# Reshaping a nanobody against a Variovorax ATPase

A histidine flanked by valines is the only aromatic residue at a helical site otherwise made of small nonpolar and mostly charged side chains. The target is a flagellar biosynthesis/type III secretory pathway ATPase from Variovorax, possibly just one domain of it.

Target sequence: MPDLNAPESSSNSRAVERALDESKQVKKTVEEAADELAVVHVVLDKGVSEDARTDDLDRAIEQTDQIEKKLSKSVDLLEKVAEALETENHKKAS

Starting nanobody: QVQLVESGGGLVQAGGSLRLSCTASGRTSNIVYIAWFRQAPGKEREFLATVFWRGDRTYYMDSVKGRFTISRDKGKNTVYLQMDSLKPEDTAVYYCTALSYDPDYPSYWGQGTQVTVSS

In silico complex, binder last:
């Protein structure tokens, strides 16, 4: 189980490195989801003929745009988190 | 606003290659993506591929994946569609379109460029 006497500096360095790796993986996953949703938006907004457009479809198109904006904002925050962790990792390496 | 101009279309033999260009001008700083569509005679417009300005990420429909490559030249505000291993079924008018976050930069379709693939 957990070793209460483990060296904290070594354990903290590995934790920062893991957090950096995981935050990059989450950022990539969120970016991919945002891109896939933006493709759905492109296909619906620009690929459906005007005759097939309904109020419900227009509302769905708007919802996909709003969700994509939220995901893009989350990507920006994850990028800032990764930058902060990278800075902390460099301090421990020096 | 954003203006888009497609170029590079023409007549090519089956198995050949062509590179289409889509050049954006105007207020291009808030572009989200540029995408390629095509429309063959008597068919509905078909999405092909897109490149997102954030991270230059790309997405392709399965029908063109592996044969078509979308890329971007940031210095020229130009997006390319490299089309390899062309087939007669690829004959269509090819259009680019863009999305921008800036409400003064509306979405725009170009006039299109004709691609004809002979057997």
């Amino acid at each position: 189980m957990p070793d209460l006497n483990a060296p904290e500096s070594s354990s903290n360095s590995r934790a920062v490195e893991r957090a950096l790796d995981e935050s990059k993986q989450v950022k990539k996953t969120v970016e991919e989801a945002a891109d896939e949703l933006a493709v759905v938006h492109v296909v619906l907004d620009k690929g459906v003929s005007e005759d097939a457009r309904t109020d419900d479809l227009d509302r769905a198109i708007e919802q996909t745009d709003q969700i994509e904006k939220k995901l893009s904002k989350s990507v920006d925050l994850l990028e800032k988190v990764a930058e902060a962790l990278e800075t902390e990792n460099h301090k421990k390496a020096s | 606003q954003v203006q888009l101009v497609e170029s590079g279309g023409g007549l090519v033999q089956a198995g050949g290659s062509l590179r289409l260009s889509c050049t954006a001008s105007g207020r291009t700083s808030n572009i989200v993506y540029i995408a390629w569509f095509r429309q063959a005679p008597g068919k509905e417009r078909e999405f092909l591929a897109t490149v997102f300005w954030r991270g230059d990420r790309t997405y392709y429909m399965d029908s063109v994946k592996g044969r078509f490559t979308i890329s971007r030249d940031k210095g020229k505000n130009t997006v390319y569609l490299q089309m390899d291993s062309l087939k007669p079924e690829d004959t269509a008018v090819y259009y680019c379109t863009a999305l921008s976050y800036d409400p003064d930069y509306p979405s725009y379709w170009g006039q299109g460029t004709q691609v004809t693939v002979s057997s």

All structures and binding outcomes here are computed, not measured. Residues are numbered sequentially along each chain, not by an antibody scheme, and belong to the nanobody unless assigned to the target. Each mutant is built on and compared with the reference, the best design so far, initially the starting nanobody.

## Mutant 1

What do Phe52→Gln in CDR2 and Tyr101→Asn in CDR3 do? The reference has no reliable pose, so the old residues' contacts are unknown.

Result: Predicted binding is reduced. The mutant also lacks a reliable pose, leaving no structural explanation.

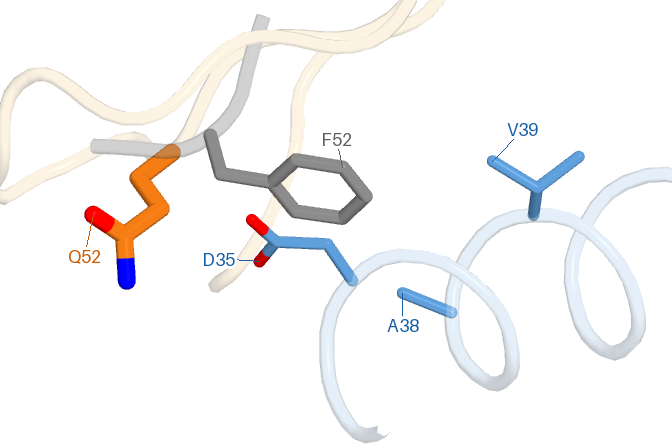
Phe52→Gln with target Asp35, Ala38 and Val39; close-ups show old side chains gray, new ones orange and target residues blue. Throughout, dashed lines are the polar contacts of just the one model drawn; the text goes by what most predictions agree on, which may be fewer bonds.

## Mutant 2

How do Phe52→Asp and Tyr59→Ile, both in CDR2, compare? Neither aromatic ring has a known partner.

Result: The pair scores below the reference and cannot be placed confidently. An added acid may suit this acid-rich target poorly.

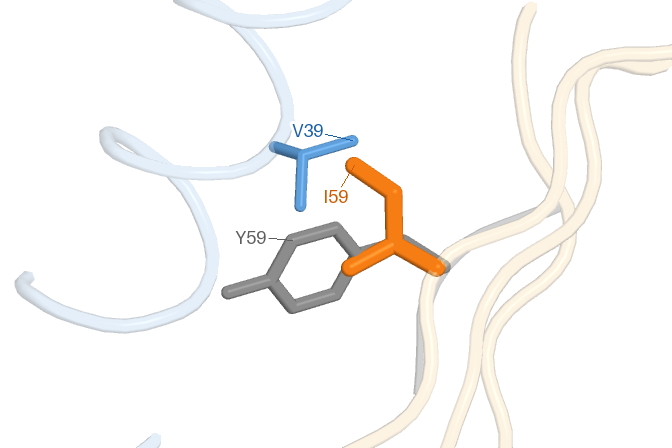
Tyr59→Ile with target Val39, the old binder laid onto the new pose.

## Mutant 3

What follows from Phe52→His and Arg57→Lys in CDR2, with Ala98→Gln and Leu99→Asn in CDR3? The original contacts are again undefined.

Result: The set is expected to reduce affinity. With docking still uncertain, no single replacement can be blamed.

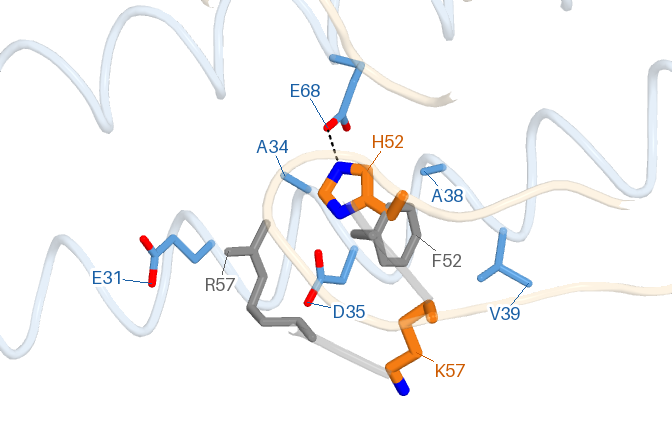
Phe52→His and Arg57→Lys with target Glu31, Asp35, Ala38 and Val39.

## Mutant 4

What happens with Tyr33→Arg in CDR1 and Ser107→Ala in CDR3? Neither old side chain has established contacts.

Result: Predicted binding is reduced, and no trustworthy pose emerges to show why.

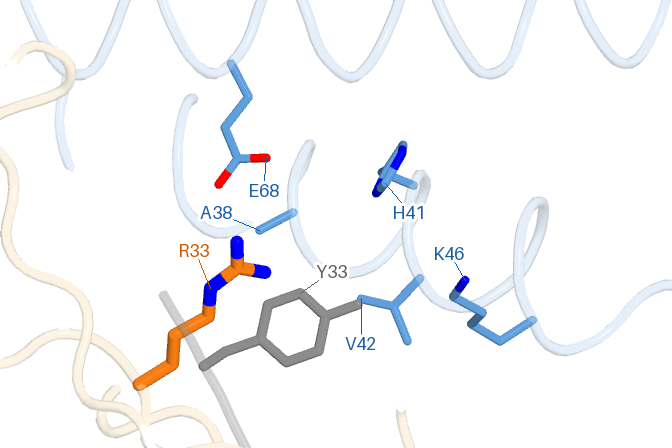
Tyr33→Arg with target Ala38, His41 and Val42.

## Mutant 5

How does the nanobody respond to Tyr33→Gly, Arg54→Lys, Thr97→Arg and Tyr101→Arg? These span all three loops, with no known partners.

Result: It scores below the reference and remains without a dependable pose. Extra positive charge alone appears insufficient.

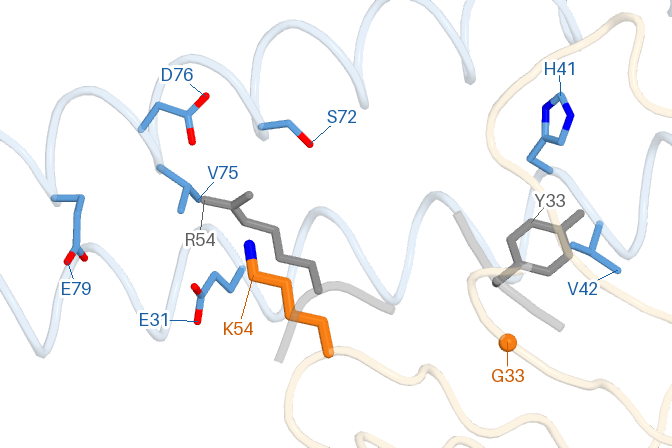
Arg54→Lys and Tyr33→Gly with target Glu31, His41, Val42 and Asp76.

## Mutant 6

What comes of Tyr33→Leu, Tyr101→Arg, Pro103→Gly and Ser107→Glu? The outgoing residues have no settled contacts.

Result: Predicted binding is improved, and this becomes the reference. Leu33 rests against target Ala38 and Val42, Glu107 grazes target Lys46, and Arg101 and Gly103 make no lasting contact. Leucine plausibly suits that small nonpolar patch, although the four replacements share the credit.

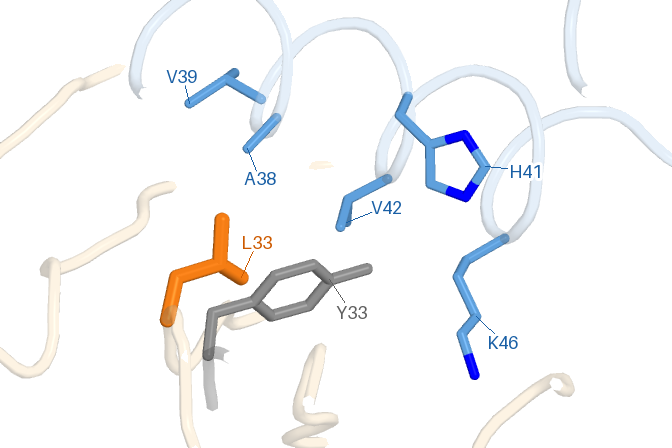
Tyr33→Leu with target Ala38, Val39 and Val42.

## Mutant 7

What is the effect of Leu33→Phe with Asp104→Trp in CDR3? Leu33 covers target Ala38 and Val42, while Asp104 lies near the like-charged target Asp65.

Result: The pair is expected to reduce affinity, and the pose becomes uncertain. Two bulky rings may cost more than removing the repulsion gains.

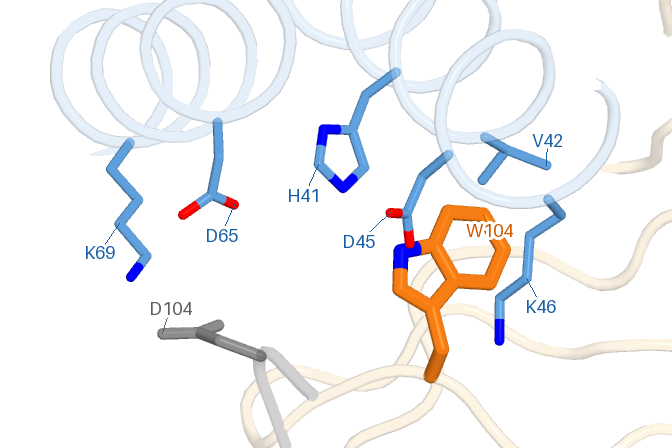
Asp104→Trp with target His41, Asp65 and Lys69, the mutant laid onto the earlier pose.

## Mutant 8

Where do Phe52→Val and Ser100→Arg lead? Phe52 lies against target Asp35, Ala38 and Val39; Ser100, in CDR3, has no stable partner.

Result: The mutant scores above the reference and replaces it. Val52 keeps only target Asp35, and Arg100 finds no steady partner. Leu33 and Thr50 now reach target Val39, which Phe47 releases, and Arg54 meets target Glu31. The smaller side chain may let its neighbors approach the helix.

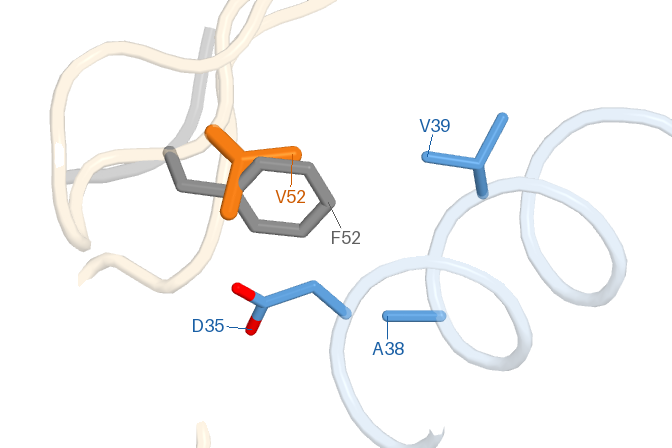
Phe52→Val with target Asp35, Ala38 and Val39.

## Mutant 9

How does Val52→Phe fare alongside Arg57→Gly? Val52 touches target Asp35; Arg57 forms a salt bridge with that acid and leans on target Glu32.

Result: Predicted binding is reduced. Phe52 contacts target Asp35 and Val39, while Leu33 and Thr50 lose that valine and Gly57 holds nothing. Crowding or the missing salt bridge could be responsible, despite a new bridge from Arg54 to target Asp76.

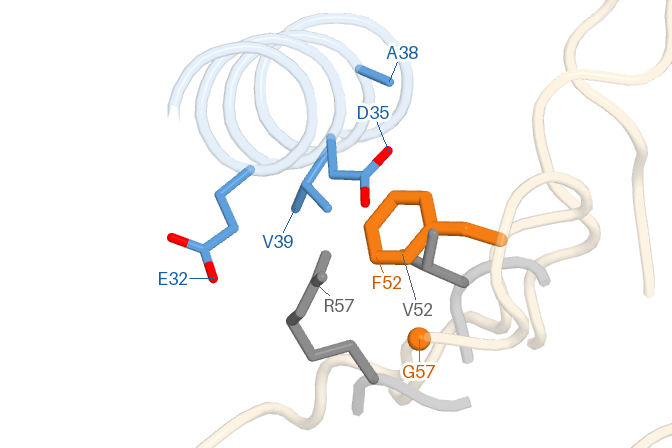
Val52→Phe and Arg57→Gly with target Glu32, Asp35 and Val39.

## Mutant 10

What do Thr50→Val, Tyr59→His, Thr97→Gln and Glu107→Tyr do together? On the target, Thr50 touches Val39, Tyr59 touches Glu36 and Val39, Thr97 skims Val42 and Lys46, and Glu107 rests on Lys46.

Result: Predicted binding is essentially unchanged, so the reference stays. In a shifted pose, Val50 meets target Val42, His59 covers target Val39 and Val43, Gln97 brushes target Lys46, and Tyr107 disengages. Arg57 trades its bridge with target Asp35 for one with target Glu36. Gains and losses seem to cancel.

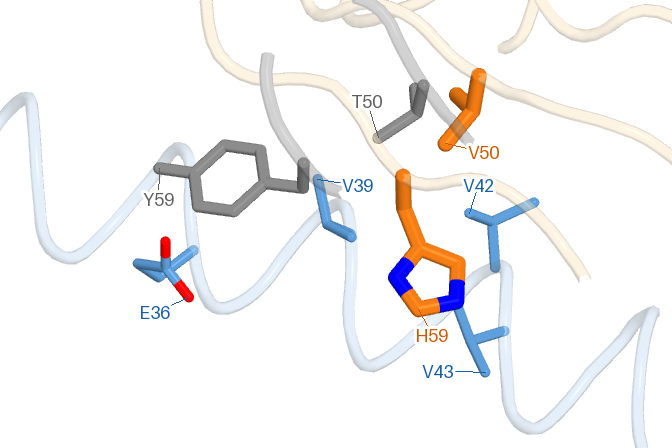
Tyr59→His and Thr50→Val with target Glu36, Val39, Val42 and Val43.

## Mutant 11

What about Leu33→Tyr with Arg57→Gly? Leu33 spans target Ala38, Val39 and Val42, and Arg57 engages target Glu32 and Asp35.

Result: This combination scores below the reference. The pose moves, Tyr33 keeps the valines but loses the alanine, and Gly57 has no partner. Arg101 bridges to target Asp35, apparently without making up for the losses.

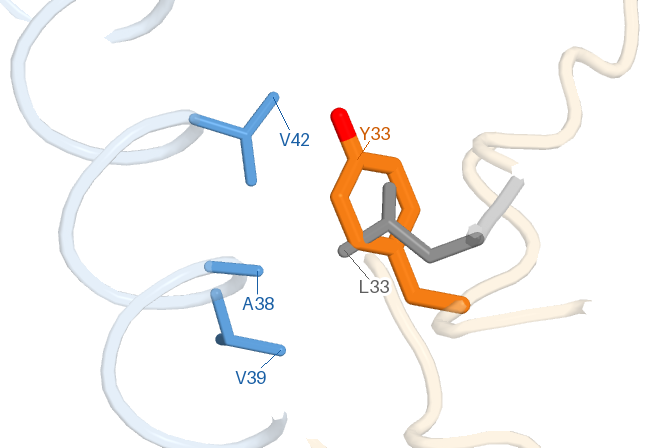
Leu33→Tyr with target Ala38, Val39 and Val42.

## Mutant 12

What follows from Arg54→Tyr and Glu107→Asp? Arg54 lies along target Glu31 and forms a salt bridge with target Asp35; Glu107 touches target Lys46.

Result: These replacements are expected to reduce affinity. Neither new residue keeps a steady contact, probably because tyrosine lacks the positive charge and aspartate the reach.

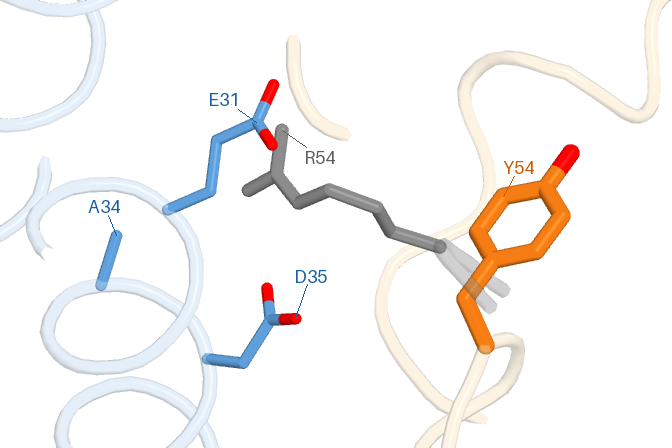
Arg54→Tyr with target Glu31, Ala34 and Asp35.

## Mutant 13

How do Val32→Thr in CDR1 and Asp56→Gly in CDR2 perform? Val32 only grazes target Ala38, and Asp56 has no consistent contact.

Result: Predicted binding is greatly improved, making this the reference. Thr32 lightly touches target Ala38 and Glu68, while Gly56 contacts nothing steadily. The nanobody shifts: Phe47 gains target Val42 and Lys46, Thr50 moves from target Val39 to Val42, and Leu33 releases target Val39. Losing a negative charge near an acidic surface, or freeing the loop's backbone, may allow this seating, but neither replacement is tested alone.

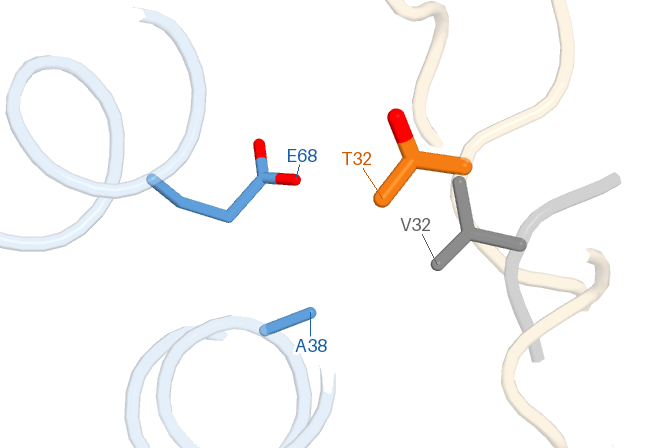
Val32→Thr with target Ala38 and Glu68.

## Mutant 14

What happens with Leu33→Asp and Arg54→Thr? Leu33 sits on target Ala38 and Val42. Arg54 touches target Glu31, pairs with target Asp35 and hydrogen-bonds to target Ser72.

Result: The mutant scores far below the reference and has no reliable pose. The likely causes are a charge facing a nonpolar patch and the removal of arginine's polar network.

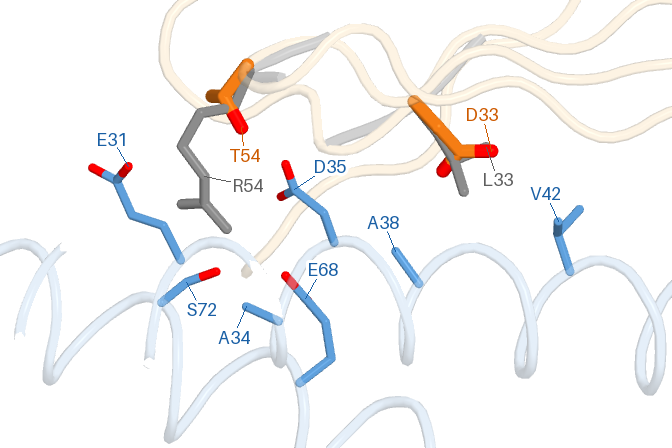
Arg54→Thr and Leu33→Asp with target Asp35, Ala38, Val42 and Ser72, the mutant laid onto the earlier pose.

## Mutant 15

What do Thr32→Arg and Gly55→Pro bring? Thr32 skims target Ala38 and Glu68, and Gly55 makes a backbone hydrogen bond to target Asp35.

Result: Predicted binding is reduced. Arg32 forms salt bridges with target Asp35 and Glu68 and hydrogen-bonds to target Ala34's backbone. However, proline has no amide hydrogen to donate, and in the shifted pose Phe47 and Thr50 leave target Val42. These losses may outweigh the new bonds.

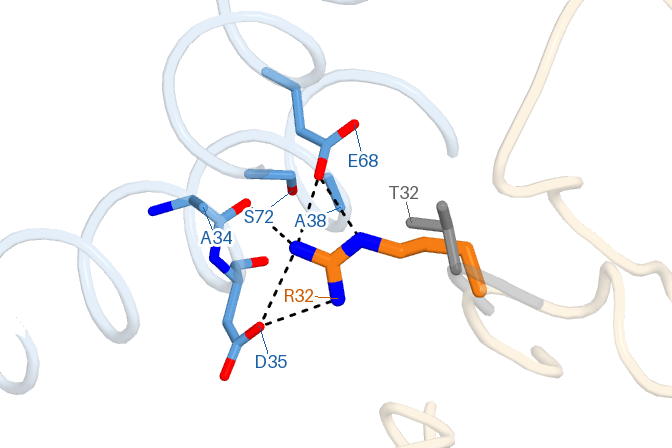
Thr32→Arg with target Ala34, Asp35, Ala38 and Glu68.

## Mutant 16

How do Leu99→Val and Tyr105→Phe in CDR3 compare? Leu99 lightly touches target His41, Asp65 and Lys69; Tyr105 lies against target Lys46.

Result: The pair is expected to reduce affinity sharply. Val99 moves onto target Val42 and Phe105 onto target His41, while Phe47 loses target Val42 and Lys46. Even conservative replacements can apparently reseat the nanobody, though the contacts do not fully explain so large a drop.

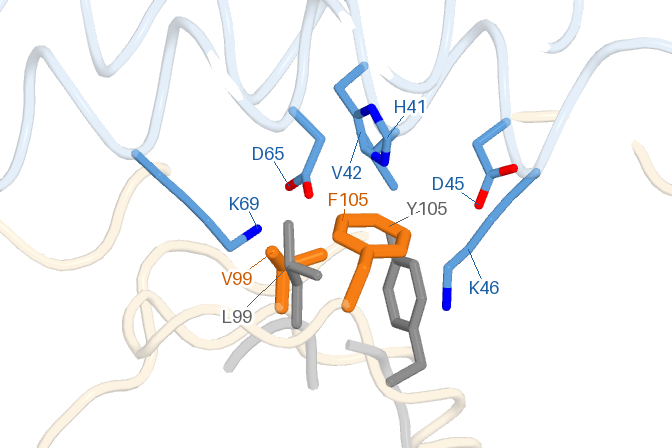
Tyr105→Phe and Leu99→Val with target His41, Val42 and Lys46.

## What the predictions favor

The best design is mutant 13, which scores far above the start and has a confidently modelled interface. It carries Val32→Thr, Tyr33→Leu, Phe52→Val, Asp56→Gly, Ser100→Arg, Tyr101→Arg, Pro103→Gly and Ser107→Glu.

Final sequence: QVQLVESGGGLVQAGGSLRLSCTASGRTSNITLIAWFRQAPGKEREFLATVVWRGGRTYYMDSVKGRFTISRDKGKNTVYLQMDSLKPEDTAVYYCTALRRDGDYPEYWGQGTQVTVSS

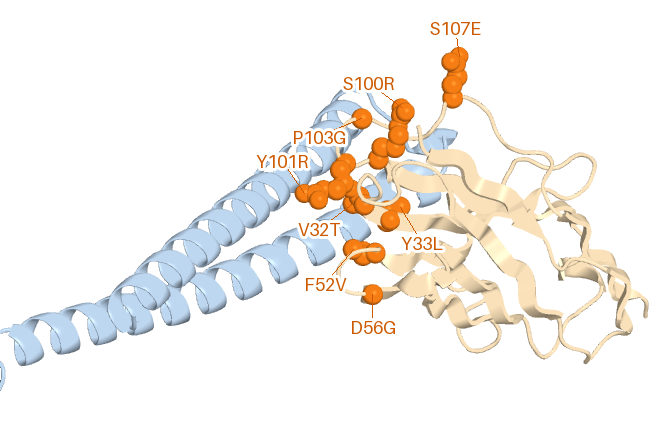
The final complex, target pale blue and binder pale orange, with side chains that differ from the start as orange spheres.

The predictions favor nonpolar cover for target Ala38, Val39, Val42 and Val43, supplied by Leu33, Thr50 and the rings of Phe47 and Tyr59, with a compact valine at 52. The aromatic Phe37, Phe47 and Tyr105 lie against target Lys46.

Around this core, they favor arginines facing acids: Arg54 with target Asp35, Arg57 with target Glu36, and Arg101 with target Asp76. Gly55 adds a backbone hydrogen bond to target Asp35, as Arg100 and Gly103 do to target Lys69. Threonine at 32 and glycine at 56 accompany the preferred seating.

Since every mutant combines replacements, the cautions are tentative. The predictions argue against rings or charges at 33, giving up Arg54 or Arg57, proline at 55, and trimming Leu99 and Tyr105 together. New salt bridges do not appear to repay lost packing on target Val42.